Shaping a minibinder for a bacterial AAA family ATPase

The target, an AAA family ATPase from Gammaproteobacteria, possibly one domain of it: MIKLEKIAISGFKGISERIEIPAKQFNVLVGKNDAGKSTILKALDIFINGKQYQPEYLNNQTERYTEIELFFSPNNTQIIIDENTPTTFEFEGLVDQSGYLHLIKKWDGTKEGKITPELYIKRLSFEENDFLISQKLA

The starting minibinder, 76 residues long: QDELFLEFLKLLPPKDQRIAKFLFKDFKSEADEPISNKLESFLKSAIKKKKKGKIKRSEALEEFINFIVSKSIELQ

Here is the predicted structure of the unmutated complex.
Amino acid sequence: MIKLEKIAISGFKGISERIEIPAKQFNVLVGKNDAGKSTILKALDIFINGKQYQPEYLNNQTERYTEIELFFSPNNTQIIIDENTPTTFEFEGLVDQSGYLHLIKKWDGTKEGKITPELYIKRLSFEENDFLISQKLA
Amino acid sequence: QDELFLEFLKLLPPKDQRIAKFLFKDFKSEADEPISNKLESFLKSAIKKKKKGKIKRSEALEEFINFIVSKSIELQ
């Protein structure tokens, strides 16, 4: 089962420029009264419940987009999708350059009406030179 | 449960079916009975929403990924 290793957040509440926060640091970074703790936990909630995004979540120094990224370490356990041929996250082309399952949700915080996210996976392309792409999933 | 998942797969565009199969098998390989029951409930709900026209094909994959993400974080 996949394990959350870090989060990246940009344009969300008090966070303007993109920051990355290791999951190991969720408890350490967030002191008793740290507004950062509340923001990180809210970002996780909004990633899962993306239709609950509100325009006031757009950072006041950010022109348009909130982005929340989750990085999961895949289990190294081989998986059999069909027949008896084992495969992995890496073999299926589901990982980025660092070997993470890298999921990204992006909201247009300036949009009128209900704001829903676009979902992307960031992964290496095998078409040419194994370059990193952002593939829209939904 | 596998029959229910196959019905759910039919809601997805063909291009999305392999990633959904992989995530399902990966998730199921470590799910205990309570988590497997939640997966079954999710699949039934998603199929019902699609039959009622309350969810698009592209939204079905996102909801499945949201479920996997949510449950993987809970178990961590």

The binder meets the site with its second and fourth helices. Helix 2 lies along the target's M1, I79, I81, F89 and L94, with the acidic D82 and E92 nearby. Helix 4 crosses the target's L4, F47, I48, F72 and L119, beside the basic K51 and K105.

Every structure and binding verdict here comes from computation rather than experiment. Each candidate carries substitutions in the binder and is compared with the current lead, which at first is the starting design.

What does N66A/V69I do to helix 4? It is predicted to be strongly deleterious. The binder's N66 hydrogen-bonds to the target's K105 and I48 backbone, and alanine has no polar side chain to do either. The larger I69 trades the target's F47 for I48 and L103, while the salt bridge from binder E59 to target K51 opens. Lost polar anchoring is a plausible cause, though the substitutions are not tested separately.

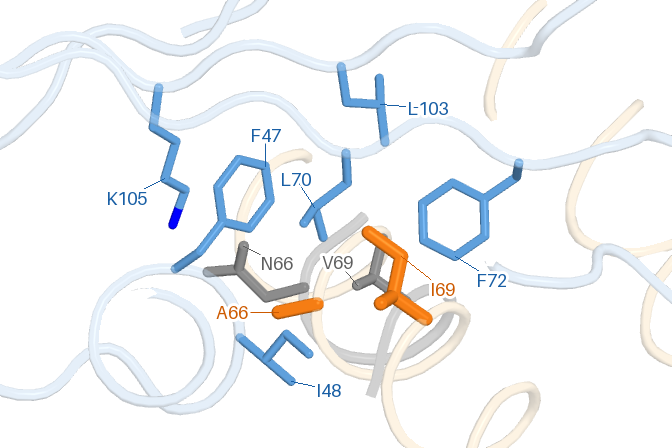
N66A/V69I is shown with old side chains in gray, new ones in orange, and target residues including F47, I48 and K105 in blue. These views use one predicted model apiece and draw its polar contacts as dashes; the text counts only contacts that most of the models share.

How does I68T/I73W fare? The prediction is strongly deleterious. In the current lead, I68 only grazes the target's I2, and I73 rests against its L4. The candidate yields no reliable bound arrangement, so its contacts cannot explain the result. Tryptophan may be too bulky for position 73.

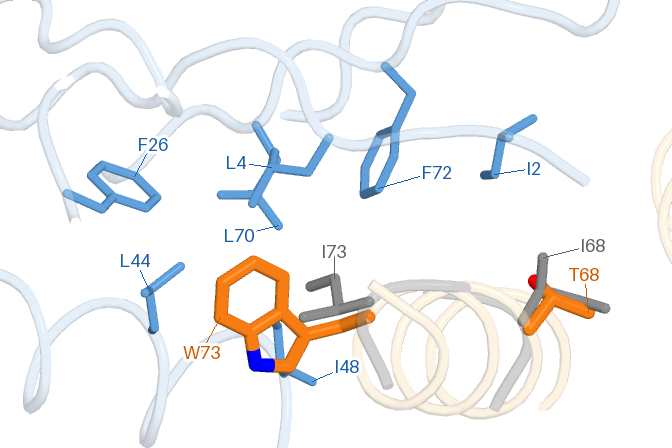
I68T/I73W is shown with the target's I2, L4, L44 and I48.

Does S29D/S70H make a difference? This pair is predicted to be neutral. Neither serine nor aspartate at position 29 makes a lasting contact with the target, and H70 leans on the target's I48 as serine does. Position 70 appears to have room for a larger side chain but little to gain from this one.

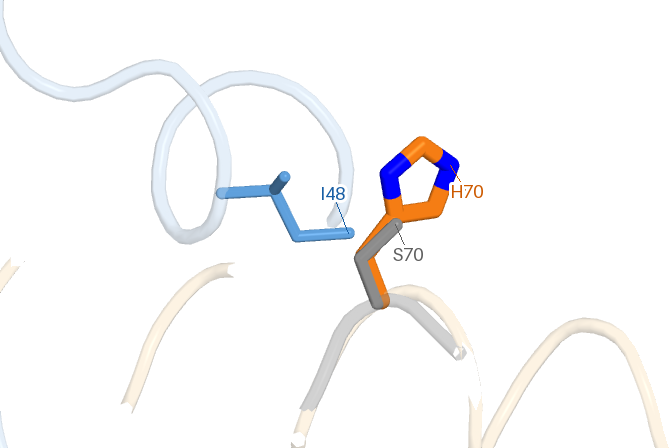
S70H is shown beside the target's I48.

What happens with R18K/F22K? A strongly deleterious effect is predicted. The binder's R18 forms salt bridges with the target's D82 and E92, whereas K18 merely brushes E92. The binder's F22 nestles among the target's I79, I81, T87, T88, F89, E92 and L94. Of these, K22 keeps only L94, adding a hydrogen bond to the target's E90 backbone. A charged side chain probably suits this largely hydrophobic patch poorly, and lysine also lacks arginine's broad group for pairing with acids.

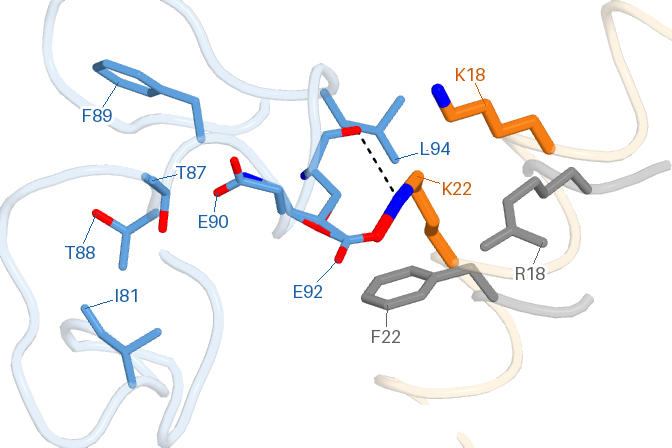
R18K/F22K is shown with the target's I81, F89, E90, E92 and L94.

Where does F27L/E59N/L75E take the design? It is predicted to be deleterious. The new L27 and E75 both still touch the target's M1, although E75 brings a charge to a greasy neighbor. The uncharged N59 gives up the salt bridge to the target's K51 and only skims its A138. The binder's R18 also loses its pairing with target D82, so weaker charge complementarity may contribute.

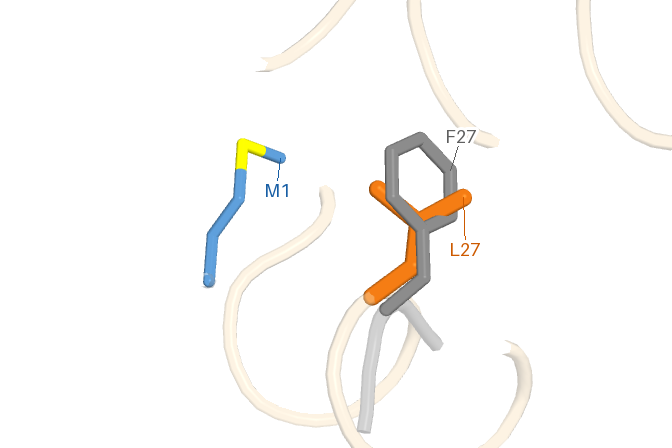
F27L is shown beside the target's M1.

What about V69I/Q76P? The substitutions are predicted to be deleterious. Again I69 leaves the target's F47, this time touching I48, L70 and F72. The binder's Q76 lies against the target's K3 and L4 and hydrogen-bonds to the L4 backbone. Proline cannot donate a hydrogen bond and touches the target's L41 instead. Binder N66 also loses its bond to the target's I48 backbone, as with the earlier I69 candidate, suggesting that the extra methyl group may unsettle helix 4.

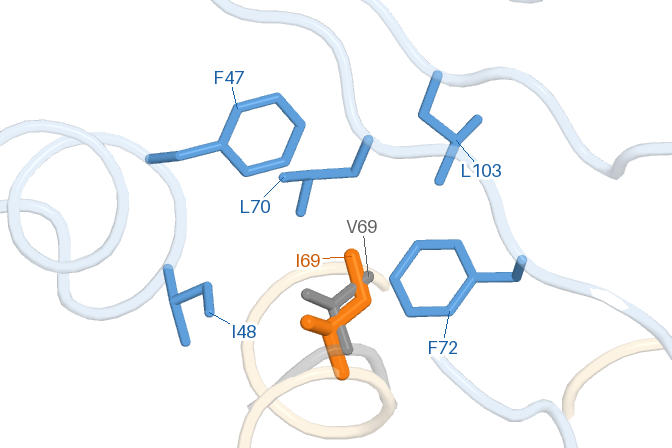
V69I is shown among the target's F47, I48, L70, F72 and L103.

How does the interface respond to E30M/E62F? The predicted effect is deleterious. The binder's M30 stays against the target's M1 but loses glutamate's hydrogen bonds to the M1 backbone and N75. The binder's F62 abandons the salt bridge with target K105 and reaches the target's I133, S134 and Q135. The added hydrophobic contact apparently does not repay the lost polar interactions.

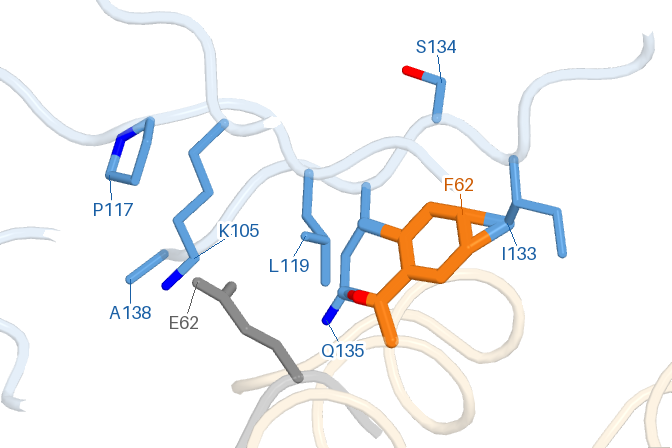
E62F is shown with the target's K105, L119, I133, S134 and Q135.

What follows from E30F/N66W/L75I? This candidate is predicted to be strongly deleterious. The binder's W66 lies against the target's F47, L103, K105 and L119 but makes none of asparagine's hydrogen bonds. Likewise, F30 touches the target's M1 without glutamate's bonds, and I75 hardly reaches M1. The binder shifts on the target and the salt bridges of its E59 and E62 break, perhaps because the large rings need more room.

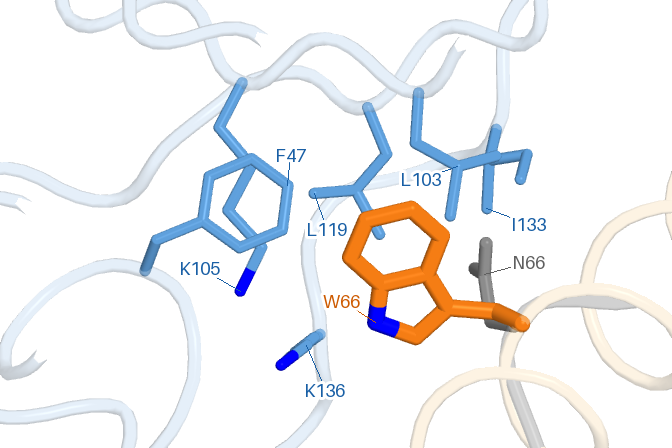
N66W is shown with the target's F47, L103, K105 and L119, with the old binder overlaid on the new pose.

How does L23I/A31M/E62Q compare? It is predicted to be deleterious. The binder's L23 sits against the target's F89, which the differently branched I23 scarcely meets. Position 31 only grazes the target's M1 as either alanine or methionine. The binder's Q62 keeps the target's L119 but turns from K105 to hydrogen-bond with the P117 backbone. Looser contact with either F89 or K105 could account for the decline.

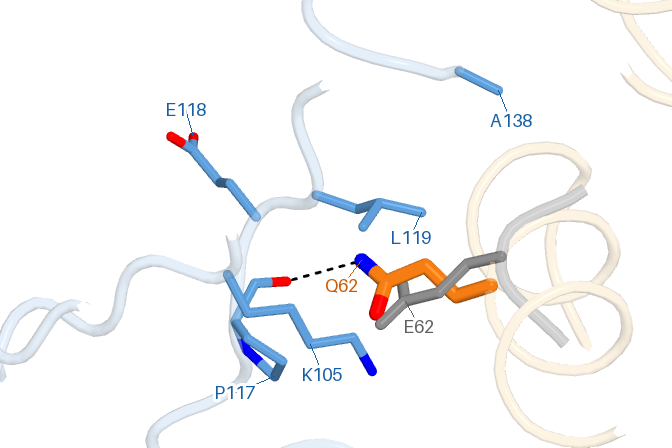
E62Q is shown with the target's K105, P117 and L119.

What is the effect of A31K/S70G? A deleterious outcome is predicted. The binder's K31 finds no stable partner, and G70, with no side chain, nearly loses the target's I48. Binder E30 also drops its hydrogen bonds, and E59 its salt bridge. Glycine tends to destabilize helices, which may add to the cost.

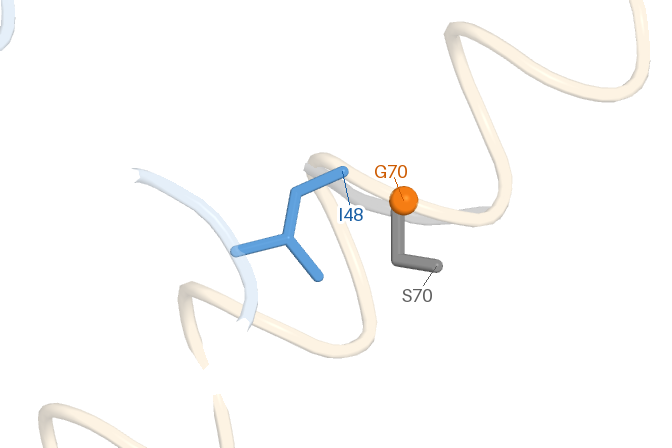
S70G is shown beside the target's I48.

What comes of F22R/D26E/E30R? The combination is predicted to be strongly deleterious. Like lysine before it, R22 retains only the target's L94 from phenylalanine's patch. Position 26 moves from the target's I79 and F89 toward its M1, I2, P74 and N75, while R30 touches M1 and N75 without glutamate's hydrogen bonds. The salt bridges of binder R18 vanish too. This strengthens the inference that a positive charge at position 22 disturbs helix 2's fit.

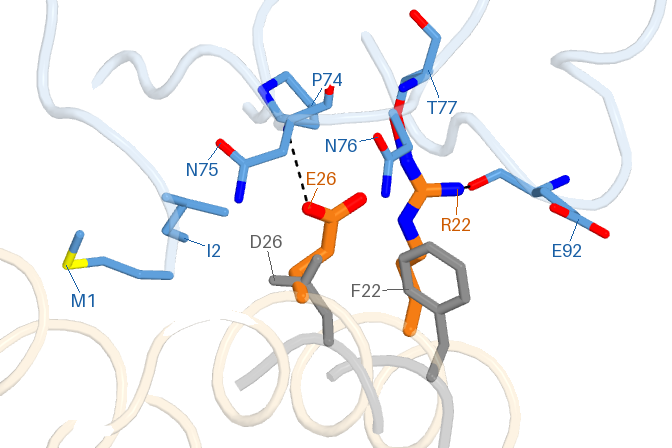
F22R/D26E is shown with the target's M1, I2, P74, N75 and E92.

Does I19V/I73V alter the picture? These substitutions are predicted to be deleterious. Each removes a single carbon, yet V19 keeps the target's L94, and V73 keeps its L4 while adding I48 and F72. Those contacts do not explain the decline. Indirect losses might, since binder R18 parts from target D82, E59 from K51, and N66 from the I48 backbone.

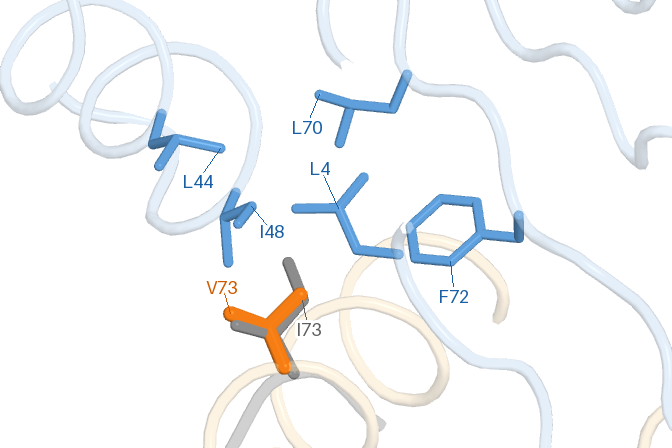
I73V is shown among the target's L4, L44, I48 and F72.

How does E62Q/L75T turn out? The prediction is neutral. Here the binder's Q62 stays against the target's K105 and L119, with a hydrogen bond to K105 replacing the salt bridge. The smaller T75 still meets the target's M1. A negative charge at position 62 therefore seems dispensable when the polar link to K105 survives, which it does not in the earlier Q62 candidate.

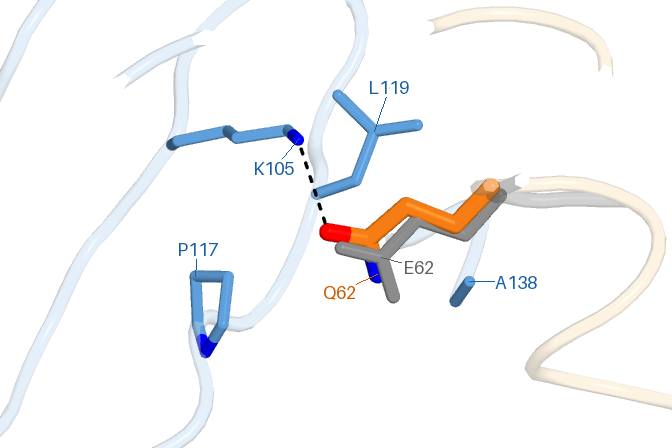
E62Q is shown with the target's K105, P117, L119 and A138.

What does F22M/K25Y bring? It is predicted to be beneficial, and this candidate becomes the current lead. The binder's M22 reaches the same target residues as phenylalanine, so a flexible, uncharged side chain appears able to fill the patch. The ring of Y25 rests on the target's I81, whereas lysine touches I79. Binder D26 also gains hydrogen bonds to the backbone of the target's M1 and I2. The gain cannot be assigned to either substitution alone.

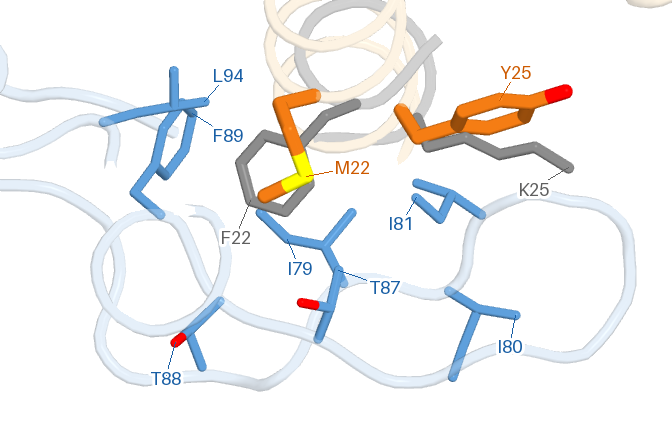
F22M/K25Y is shown with the target's I79, I81, F89 and L94.

What does I35D/S70A do to this lead? It is predicted to be neutral and is not carried forward. Position 35, in helix 3, has no persistent contact with the target before or after. The binder's A70 preserves the contact with target I48. Together with the histidine and glycine variants, this suggests that position 70 needs a side chain but not serine's hydroxyl.

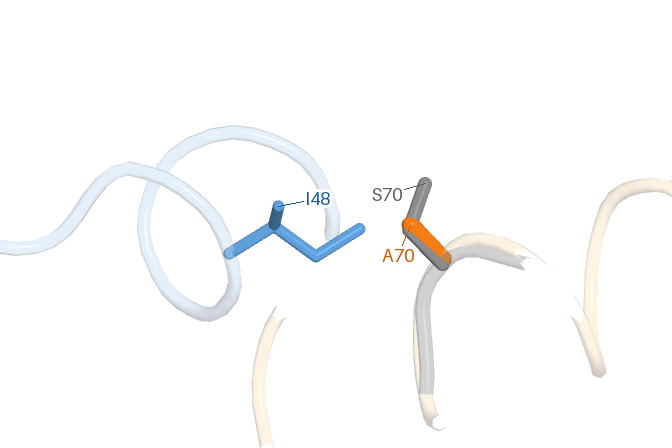
S70A is shown beside the target's I48.

How does I65V/N66Y/I73W perform? A strongly deleterious result is predicted. The binder's V65 still touches the target's L119. Its Y66 hydrogen-bonds to the target's K105 but loses I48, including the backbone bond, and binder S70 comes away from I48 as well. The binder's W73 keeps the target's L4 and exchanges L44 for F26. Large rings at 66 and 73 may keep helix 4 from seating closely, in line with the earlier tryptophan candidates.

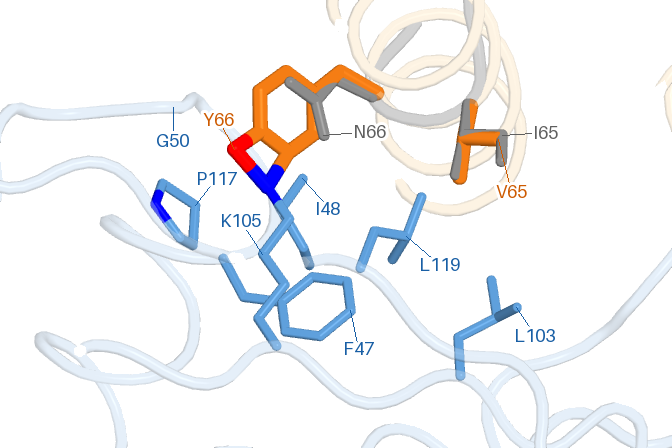
I65V/N66Y is shown with the target's I48, K105 and L119.

What changes with I19L/D26H/S29Q? The set is predicted to be beneficial and joins F22M/K25Y in the current lead. The binder's L19 keeps the target's L94 and extends to its I121 and L137. The H26 ring lies among the target's M1, I2, I79 and F89, exchanging aspartate's backbone hydrogen bonds for one to the P74 backbone. The longer Q29 reaches the target's Q78 backbone, where serine has no stable contact. All of these plausibly broaden helix 2's hold, though none is isolated.

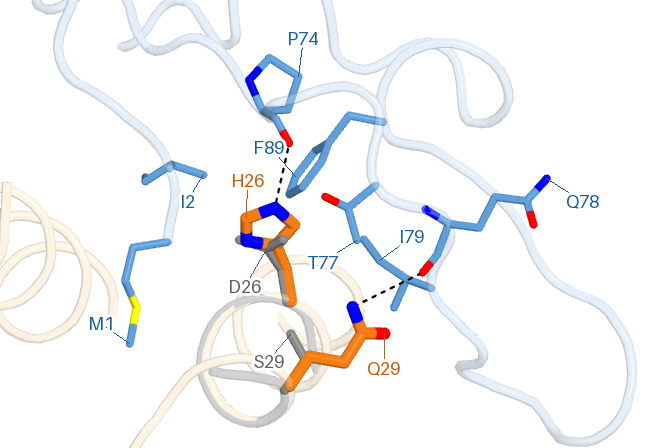
D26H/S29Q is shown with the target's M1, I2, P74, Q78, I79 and F89.

And what of A46I/N66D? The predicted effect is neutral, so the current lead stands. Position 46 makes no sustained target contact with either side chain. The binder's D66 stays against the target's I48, losing the backbone hydrogen bond but forming a salt bridge with K105. That may be an even trade, and unlike alanine or the large rings, aspartate keeps asparagine's size and polarity.

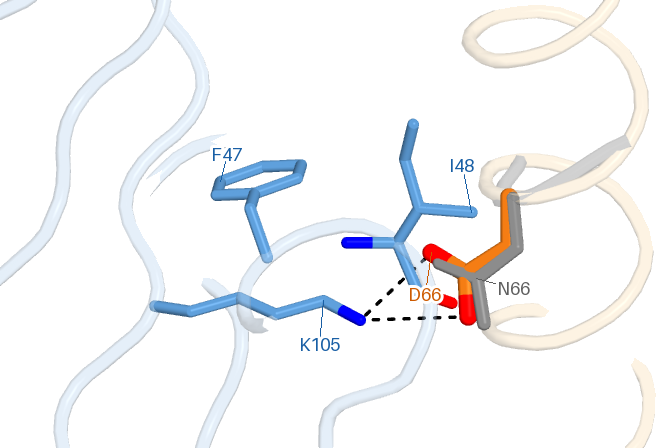
N66D is shown with the target's F47, I48 and K105.

The best design overall carries I19L/F22M/K25Y/D26H/S29Q, all in helix 2. It is predicted to be a large improvement on the start, with a confidently modelled interface.

Its sequence is: QDELFLEFLKLLPPKDQRLAKMLFYHFKQEADEPISNKLESFLKSAIKKKKKGKIKRSEALEEFINFIVSKSIELQ

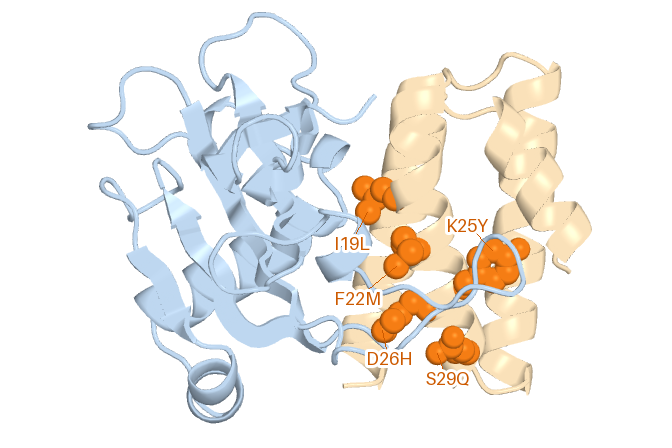
The final complex is shown with the target in pale blue, the binder in pale orange, and side chains that differ from the start as orange spheres.

What does this target want from a binder? On helix 2, the predictions favor a hydrophobic core of L19, M22 and L23 against the target's F89, L94 and their neighbors. Phenylalanine also fills position 22, but lysine and arginine are best avoided there. Around that core, they favor R18 paired with the target's D82 and E92, Y25 on its I81, and H26, Q29 and E30 hydrogen-bonding to its loop backbones.

On helix 4, the predictions favor a compact polar residue at 66, asparagine or aspartate, and glutamate or glutamine at 62, both engaging the target's K105. They also favor keeping E59 opposite the target's K51, the moderately sized V69 and I73 against its hydrophobic surface, and Q76 at its L4 backbone. Serine, alanine and histidine all appear tolerated at 70. Candidates with large rings at 62, 66 or 73, isoleucine at 69, glycine at 70 or proline at 76 are disfavored, although each of these is seen only alongside other substitutions.